Side-chain substitutions in an antibody Fv against a DUF7352 domain-containing protein

The site on this Oceanospirillaceae protein, a DUF7352 domain-containing protein, mixes exposed hydrophobic strand residues with glutamate-rich loops and scattered basic side chains. A binder must cover the nonpolar patches while giving nearby charged and polar groups suitable partners.

Target sequence: MKAIHKYRLEASESLSILHLRQGFRIVRFEYLVAERGLFLWVEEPLRADIPQVEVAFKVALTGKPVAMHYEYRDTALDPFGGEGYHLYQVKEKAAYQALQPAA

Starting Fv: VH: DVKLVESGGGLVKLGGSLKLSCAASGFTFLIYDLSWVRQTPEKRLELVAVIKAEDGKTYYPDTVKGRFTISRDNAQNTLYLQMSSLKSEDTALYYCARAPHNGVWFVDYWGQGTTLTVSS VL: DVVMTQTPLSLPVSLGDQASISCRSSQSLLSKNGIQTLHWYLQKPGQSPKLLIYKATERFSGVPDRFSGSGSGTDFTLKISRVEAEDLGVYFCSQSIGNTLTFGGGTKLEIK

Backbone model:
């Protein structure tokens, strides 16, 4: 079995960290006016034997730099202006996985 | 489990220096912002320093700015606090703290603390 | 600077009572992104602080549902529906608007 879960994210100077089941899939990244926030929908396996992993995201404003190895995933637009929120996944997993085993 | 273990506290003379360490385990160290928070003898909690994961930028309140330096070693999973020009008001229990960011900056896990006592 | 004021300073209770702790800030803690940047911690005797509630209303992992947070802007409340012995200790609120982190003075929850 699998389900889509909803997570609140923020545009900030820091990484957003989620605990997601391995095999997750990003479905949608949107700004919701009614909730005044950025949200990420993620499809995840529900099997108990599938481990959770730490997944880091950067939400960057248009024109703000991100590291070259971050993987672009989606963009959410402010419905009232030209502001774009760009979602990147931190993809140095091989390097940091070698230093830190999954919890 | 998330584990943060501080060390290096002790008795130091006014104007002296001391370096605290925090050994971290149970999480992916390099992706978390980290901090030092102290608890005074009056039990007040005060932020001492923050270091960001992504760019290594640091933040200090005015009470310690210029005297304290936070640093991290991602290869050793260790957080440091270098303290100099110590004052009596720096006497406190110093906690290593993990500071994830999910839209706001907050501390989610604390170490046990290491005590600094500044004497005349 | 943001000033955090907690009341009461001491809250004597009997086990099983409801308890309510207030935190007030000198300025709004609502972030540009619509988040209440207010958090609650419990420090049990002889222990380090532990996170209970973040973003005013979100229970941290492993926190029982008898703890609830509410409020917005400058006025926030932590409620404990039925106090248990393990809930005794000092409760701190904190704010994290901008790049600052400041704490309230604490509320000691203790047995009558």
């Amino acid at each position: 079995m699998k389900a889509i879960h909803k997570y609140r994210l923020e545009a900030s100077e820091s990484l957003s960290i989620l605990h997601l089941r391995q095999g997750f899939r990003i479905v949608r990244f949107e700004y919701l006016v009614a909730e005044r926030g950025l949200f990420l929908w993620v499809e995840e396996p529900l099997r108990a034997d599938i481990p959770q992993v730490e997944v880091a995201f950067k939400v960057a404003l248009t024109g703000k730099p991100v590291a070259m190895h971050y993987e672009y995933r989606d963009t959410a637009l402010d419905p009232f202006g030209g502001e774009g929120y760009h979602l990147y996944q931190v993809k140095e997993k091989a390097a940091y996985q070698a230093l830190q085993p999954a919890a | 489990d998330v584990k943060l273990v501080e060390s290096g506290g002790g008795l130091v003379k006014l104007g002296g220096s001391l370096k605290l360490s925090c050994a971290a385990s149970g999480f992916t160290f390099l992706i978390y912002d980290l901090s030092w928070v102290r608890q005074t003898p009056e039990k007040r909690l005060e932020l001492v320093a923050v270091i960001k994961a992504e760019d290594g930028k640091t933040y200090y309140p005015d009470t310690v700015k210029g005297r304290f330096t936070i640093s991290r070693d991602n290869a050793q999973n260790t957080l440091y606090l270098q303290m100099s020009s110590l004052k009596s008001e720096d006497t406190a229990l110093y906690y290593c703290a993990r500071a994830p960011h999910n839209g706001v900056w907050f501390v989610d896990y604390w170490g046990q603390g290491t005590t600094l006592t500044v004497s005349s | 600077d943001v000033v955090m004021t907690q009341t009461p300073l001491s809250l004597p209770v009997s086990l099983g009572d409801q308890a309510s702790i207030s935190c007030r800030s000198s300025q709004s803690l609502l972030s540009k992104n619509g988040i209440q940047t207010l958090h609650w911690y419990l420090q049990k005797p002889g222990q380090s602080p532990k996170l209970l509630i973040y973003k005013a209303t979100e229970r941290f992992s492993g926190v029982p549902d008898r703890f609830s947070g509410s409020g917005s802007g400058t006025d926030f409340t932590l409620k404990i529906s039925r106090v248990e012995a393990e809930d005794l200790g000092v409760y701190f609120c904190s704010q994290s608007i901008g790049n600052t982190l400041t704490f309230g003075g604490g509320t000691k929850l203790e047995i009558k």

All structures and binding effects here are computed, and experiments would be needed to confirm them. Numbering is sequential along each chain. Binder residues are marked VH or VL, and each round is compared with the incumbent, the best design so far.

Round 1. VH G103L comes out behind in the prediction. VH Gly103, in CDR-H3, only grazes target Glu10, and the leucine variant has no reliable pose, so its contacts cannot explain the loss. The starting design remains the incumbent.

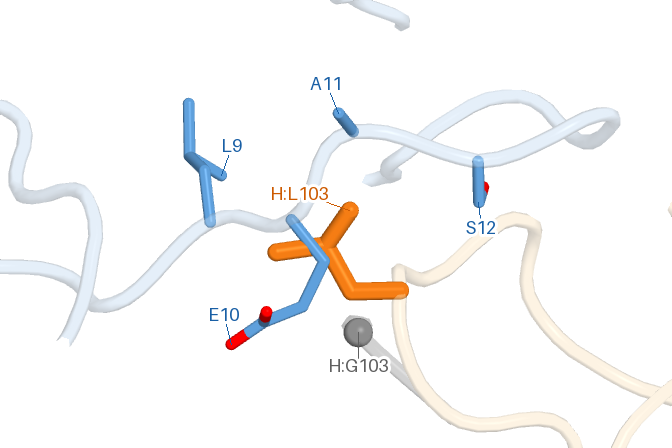
VH G103L laid onto the earlier pose near target Leu9, Glu10, Ala11 and Ser12, with the old side chain gray, the new one orange and target residues blue. Each close-up shows one of several predicted models, with close polar atoms joined by dashes; only those that persist from model to model count as bonds in the text.

Round 2. VH G103H is predicted to bind more weakly and is dropped. Again no dependable pose replaces the faint contact with target Glu10. Since both a polar ring and an aliphatic chain fall behind, this version of the loop may accommodate bulk poorly.

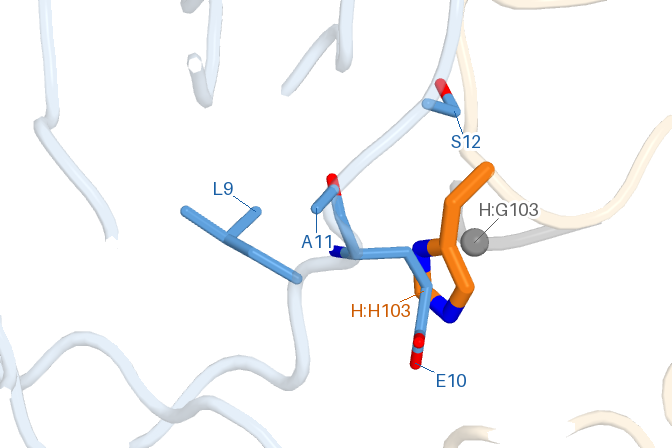
VH G103H laid onto the earlier pose, beside target Leu9, Glu10, Ala11 and Ser12.

Round 3. Together, VH K52L, VH E54D and VL I35V come out behind in the prediction. In the incumbent's CDR-H2, VH Lys52 rests against target Glu13, while VH Glu54 touches target Leu15, forms a salt bridge with Lys58 and hydrogen-bonds to Tyr70. VL Ile35, in CDR-L1, lies against target Arg8. The variant's placement is uncertain, and no single substitution can be blamed. None is kept.

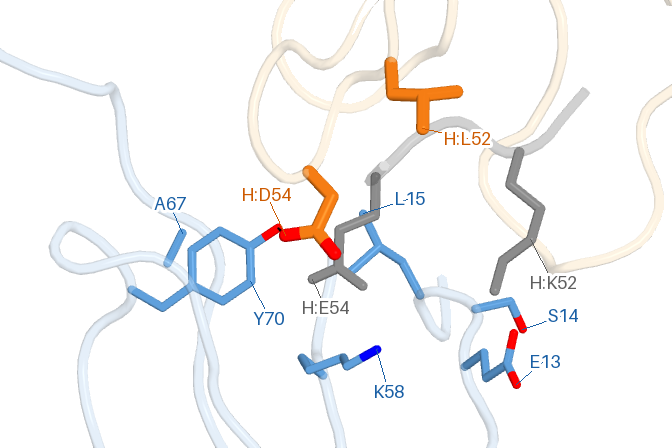
VH E54D and K52L, with target Glu13, Ser14, Leu15, Lys58 and Tyr70.

Round 4. With VH D33R, predicted binding weakens, and the incumbent stands. VH Asp33, in CDR-H1, hydrogen-bonds to target Ser14. Arginine is much longer and oppositely charged, so it plausibly disrupts that pairing, though the variant cannot be positioned with confidence.

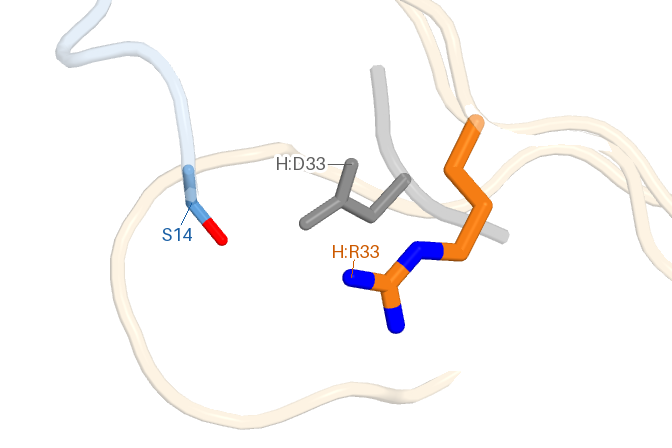
VH D33R beside target Ser14.

Round 5. VH N102S falls behind in the prediction and is discarded. VH Asn102, in CDR-H3, only brushes target Arg8, Leu9, Ile17 and Leu18, and serine gives no trustworthy pose. Such light contacts leave the loss unexplained.

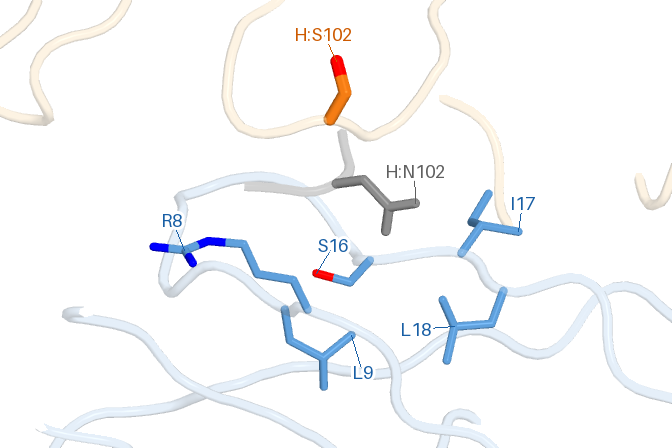
VH N102S near target Arg8, Leu9, Ser16, Ile17 and Leu18.

Round 6. VH L30Y is predicted to bind more tightly and becomes the incumbent. VH Leu30, in CDR-H1, lies against target Tyr96; the tyrosine instead meets target Lys91 and Glu92, hydrogen-bonding to the Glu92 backbone. The pose shifts, pressing VH Thr28 and Ile31 against target Glu54. Hydrogen bonds are lost from VH Glu54 to target Tyr70 and from VL Asn33 to target Arg8 and Glu10. The gain may reflect this whole rearrangement as much as the added hydroxyl.

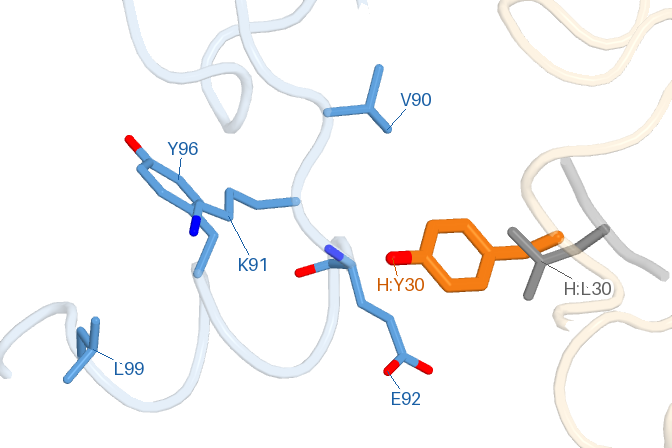
VH L30Y with target Val90, Lys91, Glu92, Tyr96 and Leu99.

Round 7. On this background, VH G103L comes out about level in the prediction. Where glycine skims target Glu10, leucine contacts target Ser12 and makes a backbone hydrogen bond to Ser14. The pose moves: VH Tyr30 reaches target Val90 but loses its bond to Glu92, VH Glu54 trades target Leu15 for Ala67, and VH Lys52 loses a hydrogen bond to target Ser14. Gains and losses appear to cancel, and glycine stays.

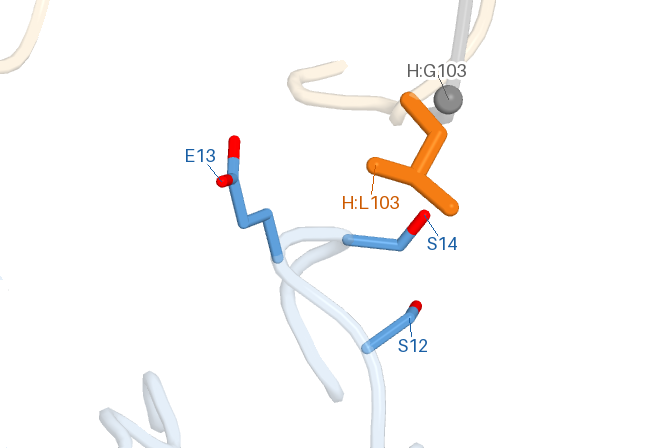
VH G103L near target Ser12, Glu13 and Ser14, with the old binder laid onto the new pose.

Round 8. VH T28Y, K52N and H101N together are predicted to bind far more weakly and are set aside. In the incumbent, VH Thr28 of CDR-H1 hydrogen-bonds to target Glu54, VH Lys52 hydrogen-bonds to target Ser14, and VH His101 of CDR-H3 sits against that serine. With three loops altered and no reliable pose, the loss cannot be apportioned.

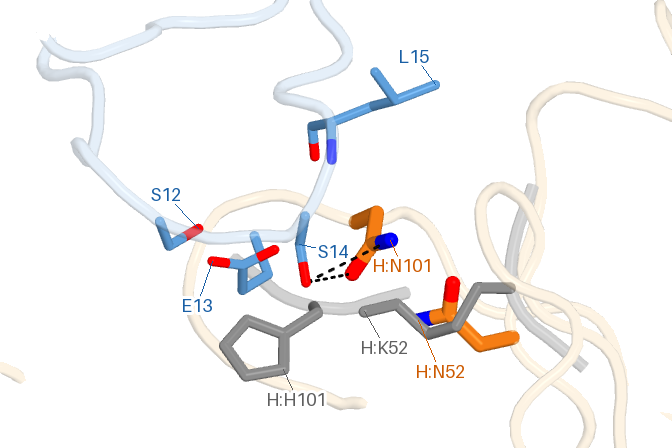
VH H101N and K52N beside target Ser12, Glu13, Ser14 and Leu15.

Round 9. VH E54F comes out far behind in the prediction, so glutamate stays. Its carboxylate pairs with target Lys58, with the side chain lying against target Leu15 and Tyr70. Phenylalanine cannot form that salt bridge and adds a rigid ring. No convincing pose emerges, but lost charge pairing is a likely cause.

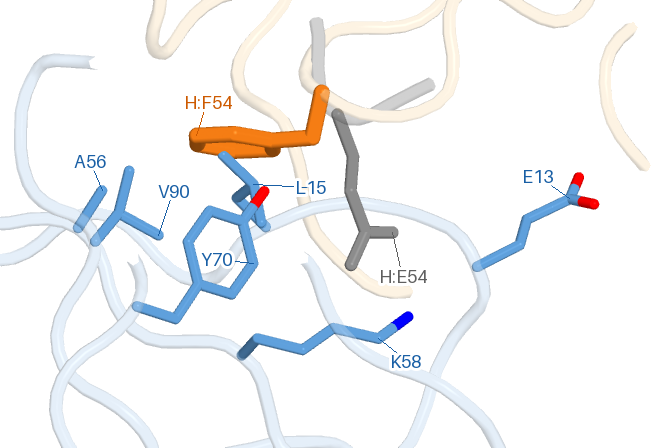
VH E54F laid onto the earlier pose, among target Leu15, Lys58, Tyr70 and Val90.

Round 10. VH Y30D leaves predicted binding about unchanged and is not adopted. Aspartate gives up the tyrosine's contacts with target Lys91 and Glu92 and finds no stable partner, while VH Thr28 and Ile31 loosen their packing against target Glu54. However, the hydrogen bonds lost in round 6 return, suggesting two arrangements of similar merit.

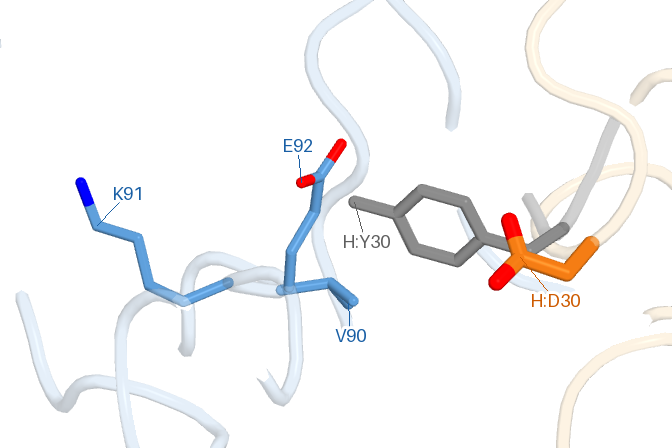
VH Y30D near target Val90, Lys91 and Glu92.

Round 11. VH E54D, alone this time, is predicted to bind far more tightly and becomes the incumbent. Aspartate retains the salt bridge to target Lys58 and the packing against Leu15 and Tyr70, and adds hydrogen bonds to Tyr70 through both side chain and backbone. Being one methylene shorter probably lets the acid satisfy the lysine and tyrosine together, with less flexibility to give up.

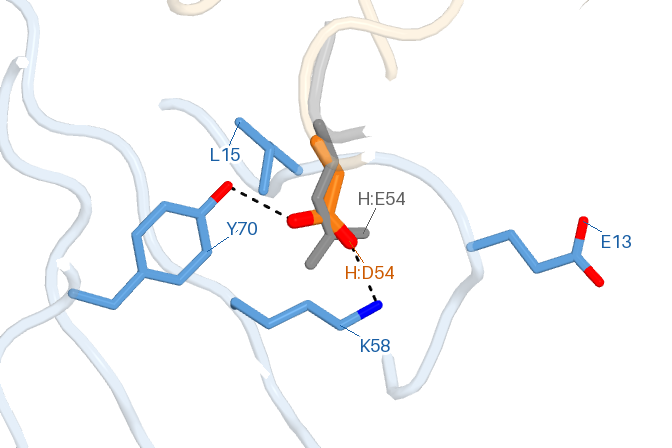
VH E54D with target Glu13, Leu15, Lys58 and Tyr70.

Round 12. Added to this incumbent, VH G103L comes out far behind in the prediction and is rejected. Glycine still scarcely reaches target Glu10, and the leucine variant has no dependable placement. Contacts do not explain the drop, but the contrast with round 7 suggests a strong dependence on background.

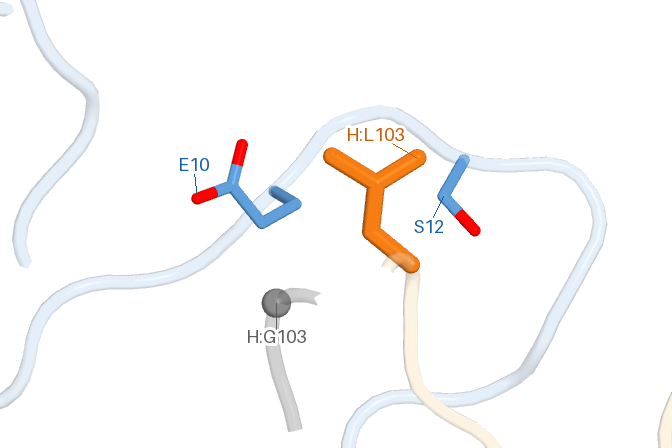
VH G103L laid onto the earlier pose, near target Glu10 and Ser12.

Round 13. VH R98F makes little difference to predicted binding, and arginine is retained. VH Arg98, at the base of CDR-H3, forms a salt bridge with target Glu54, whereas phenylalanine makes no persistent target contact. The bridge seems dispensable, perhaps because VH Thr28 and Tyr32 also serve that carboxylate.

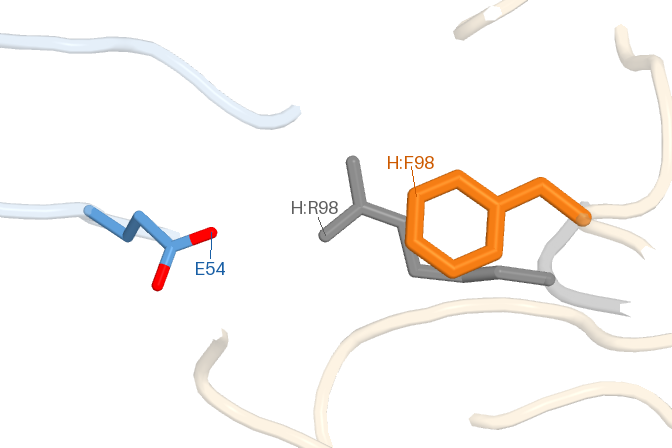
VH R98F beside target Glu54.

Round 14. VH K52L comes out ahead in the prediction and is carried forward. The lysine's hydrogen bond to target Ser14 gives way to leucine packing against target Glu13. VH Ala53 now touches target Leu15, and VH Lys57 forms a salt bridge with target Glu13. Leucine may let CDR-H2 settle more closely while another lysine supplies the charge. Two of round 3's substitutions have now helped individually, though on later backgrounds, so VL I35V is not proven responsible for that loss.

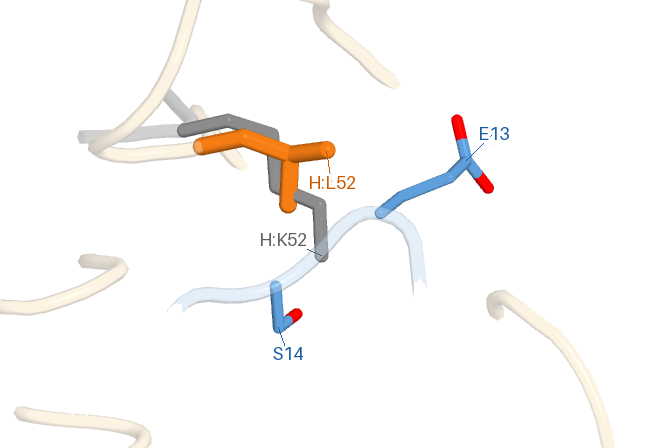
VH K52L next to target Glu13 and Ser14.

Round 15. VH A99I, P100F and G103L, all in CDR-H3, are together predicted to bind more tightly, giving a new incumbent. VH Ile99, like the alanine, has no lasting target contact. VH Phe100 reaches target Ile17, which proline does not engage. VH Leu103 lies along target Arg8, Leu9 and Glu10, where glycine only grazes Glu10, and VH His101 gains a hydrogen bond to the target Leu15 backbone. Removing proline may reshape the loop so that leucine fits, but no substitution can be credited alone.

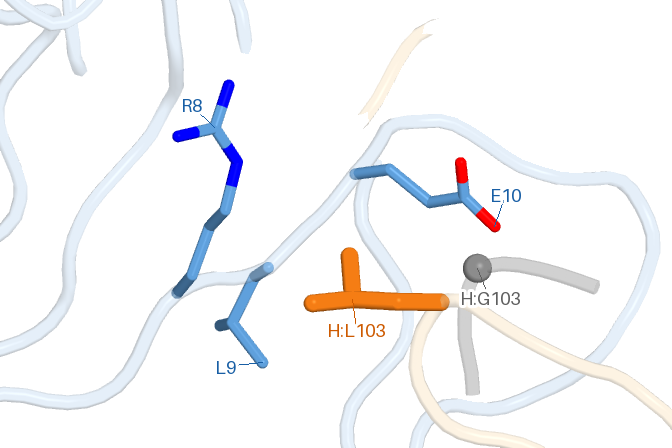
VH G103L with target Arg8, Leu9 and Glu10.

Round 16. The combination of VH Y32H, F100W and L103V comes out behind in the prediction and is dropped. In CDR-H1, VH His32 preserves the tyrosine's packing on target Ile17 and Glu54 and its hydrogen bond to Glu54. VH Trp100, however, loses target Ile17, VH Val103 keeps only target Glu10, and VH His101 disengages from that glutamate. Poorer CDR-H3 fit is the likeliest cause, although the substitutions are not separated.

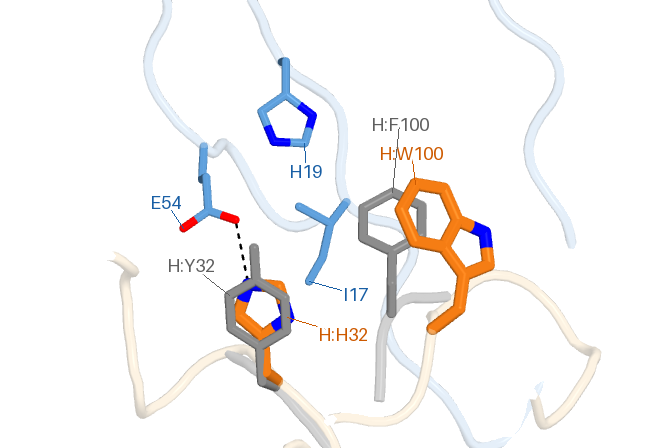
VH Y32H and F100W near target Ile17, His19 and Glu54.

Round 17. VH Y32K is about even with the incumbent in the prediction and is not kept. Lysine exchanges the tyrosine's packing and hydrogen bond for a salt bridge with target Glu54, leaving target Ile17. VH Thr28 and Arg98 lose their bonds to the same glutamate, so the new charge seems to displace existing partners without net benefit.

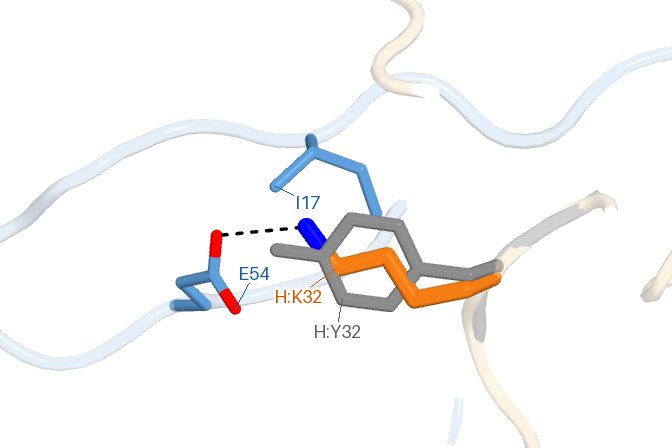
VH Y32K beside target Ile17 and Glu54.

The best design overall is the incumbent from round 15, carrying VH L30Y, K52L, E54D, A99I, P100F and G103L with VL unchanged. It is predicted to bind far more tightly than the start, with a confidently modelled interface.

Final Fv: VH: DVKLVESGGGLVKLGGSLKLSCAASGFTFYIYDLSWVRQTPEKRLELVAVILADDGKTYYPDTVKGRFTISRDNAQNTLYLQMSSLKSEDTALYYCARIFHNLVWFVDYWGQGTTLTVSS VL: DVVMTQTPLSLPVSLGDQASISCRSSQSLLSKNGIQTLHWYLQKPGQSPKLLIYKATERFSGVPDRFSGSGSGTDFTLKISRVEAEDLGVYFCSQSIGNTLTFGGGTKLEIK

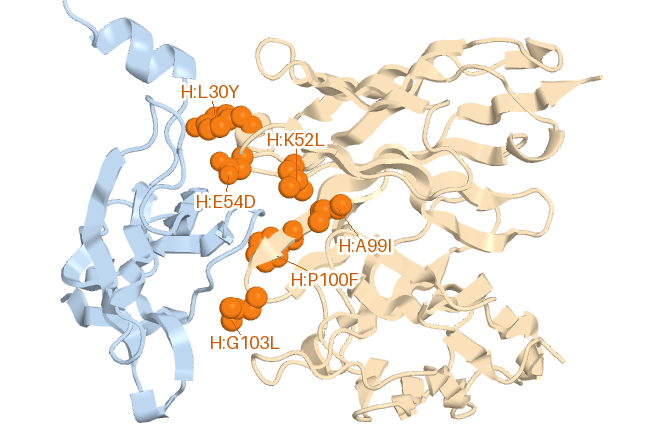
The final complex, with the target pale blue, the binder pale orange and side chains that differ from the start as orange spheres.

Against this target, the predictions most clearly favor a short acid at VH 54, paired with target Lys58 and hydrogen-bonded to Tyr70. Beside it they favor leucine at VH 52 against target Glu13, with VH Lys57 providing the countercharge. In CDR-H3, they favor VH Ile99, Phe100 and Leu103 as a set, covering target Ile17 and the Arg8 to Glu10 stretch while VH His101 bonds to target Glu10 and the nearby backbone.

In CDR-H1, the modelled interface uses hydrogen-bond donors at VH 28 and 32 for target Glu54, VH Ile31 against target Ile17 and Ala56, and VH Asp33 for target Ser14. Tyrosine at VH 30 suits target Val90 to Glu92, though aspartate fares similarly. Adding or removing a salt bridge to target Glu54 changes little.

The predictions argue against phenylalanine at VH 54, arginine at VH 33, serine at VH 102, and enlarging VH 103 without changing the rest of its loop.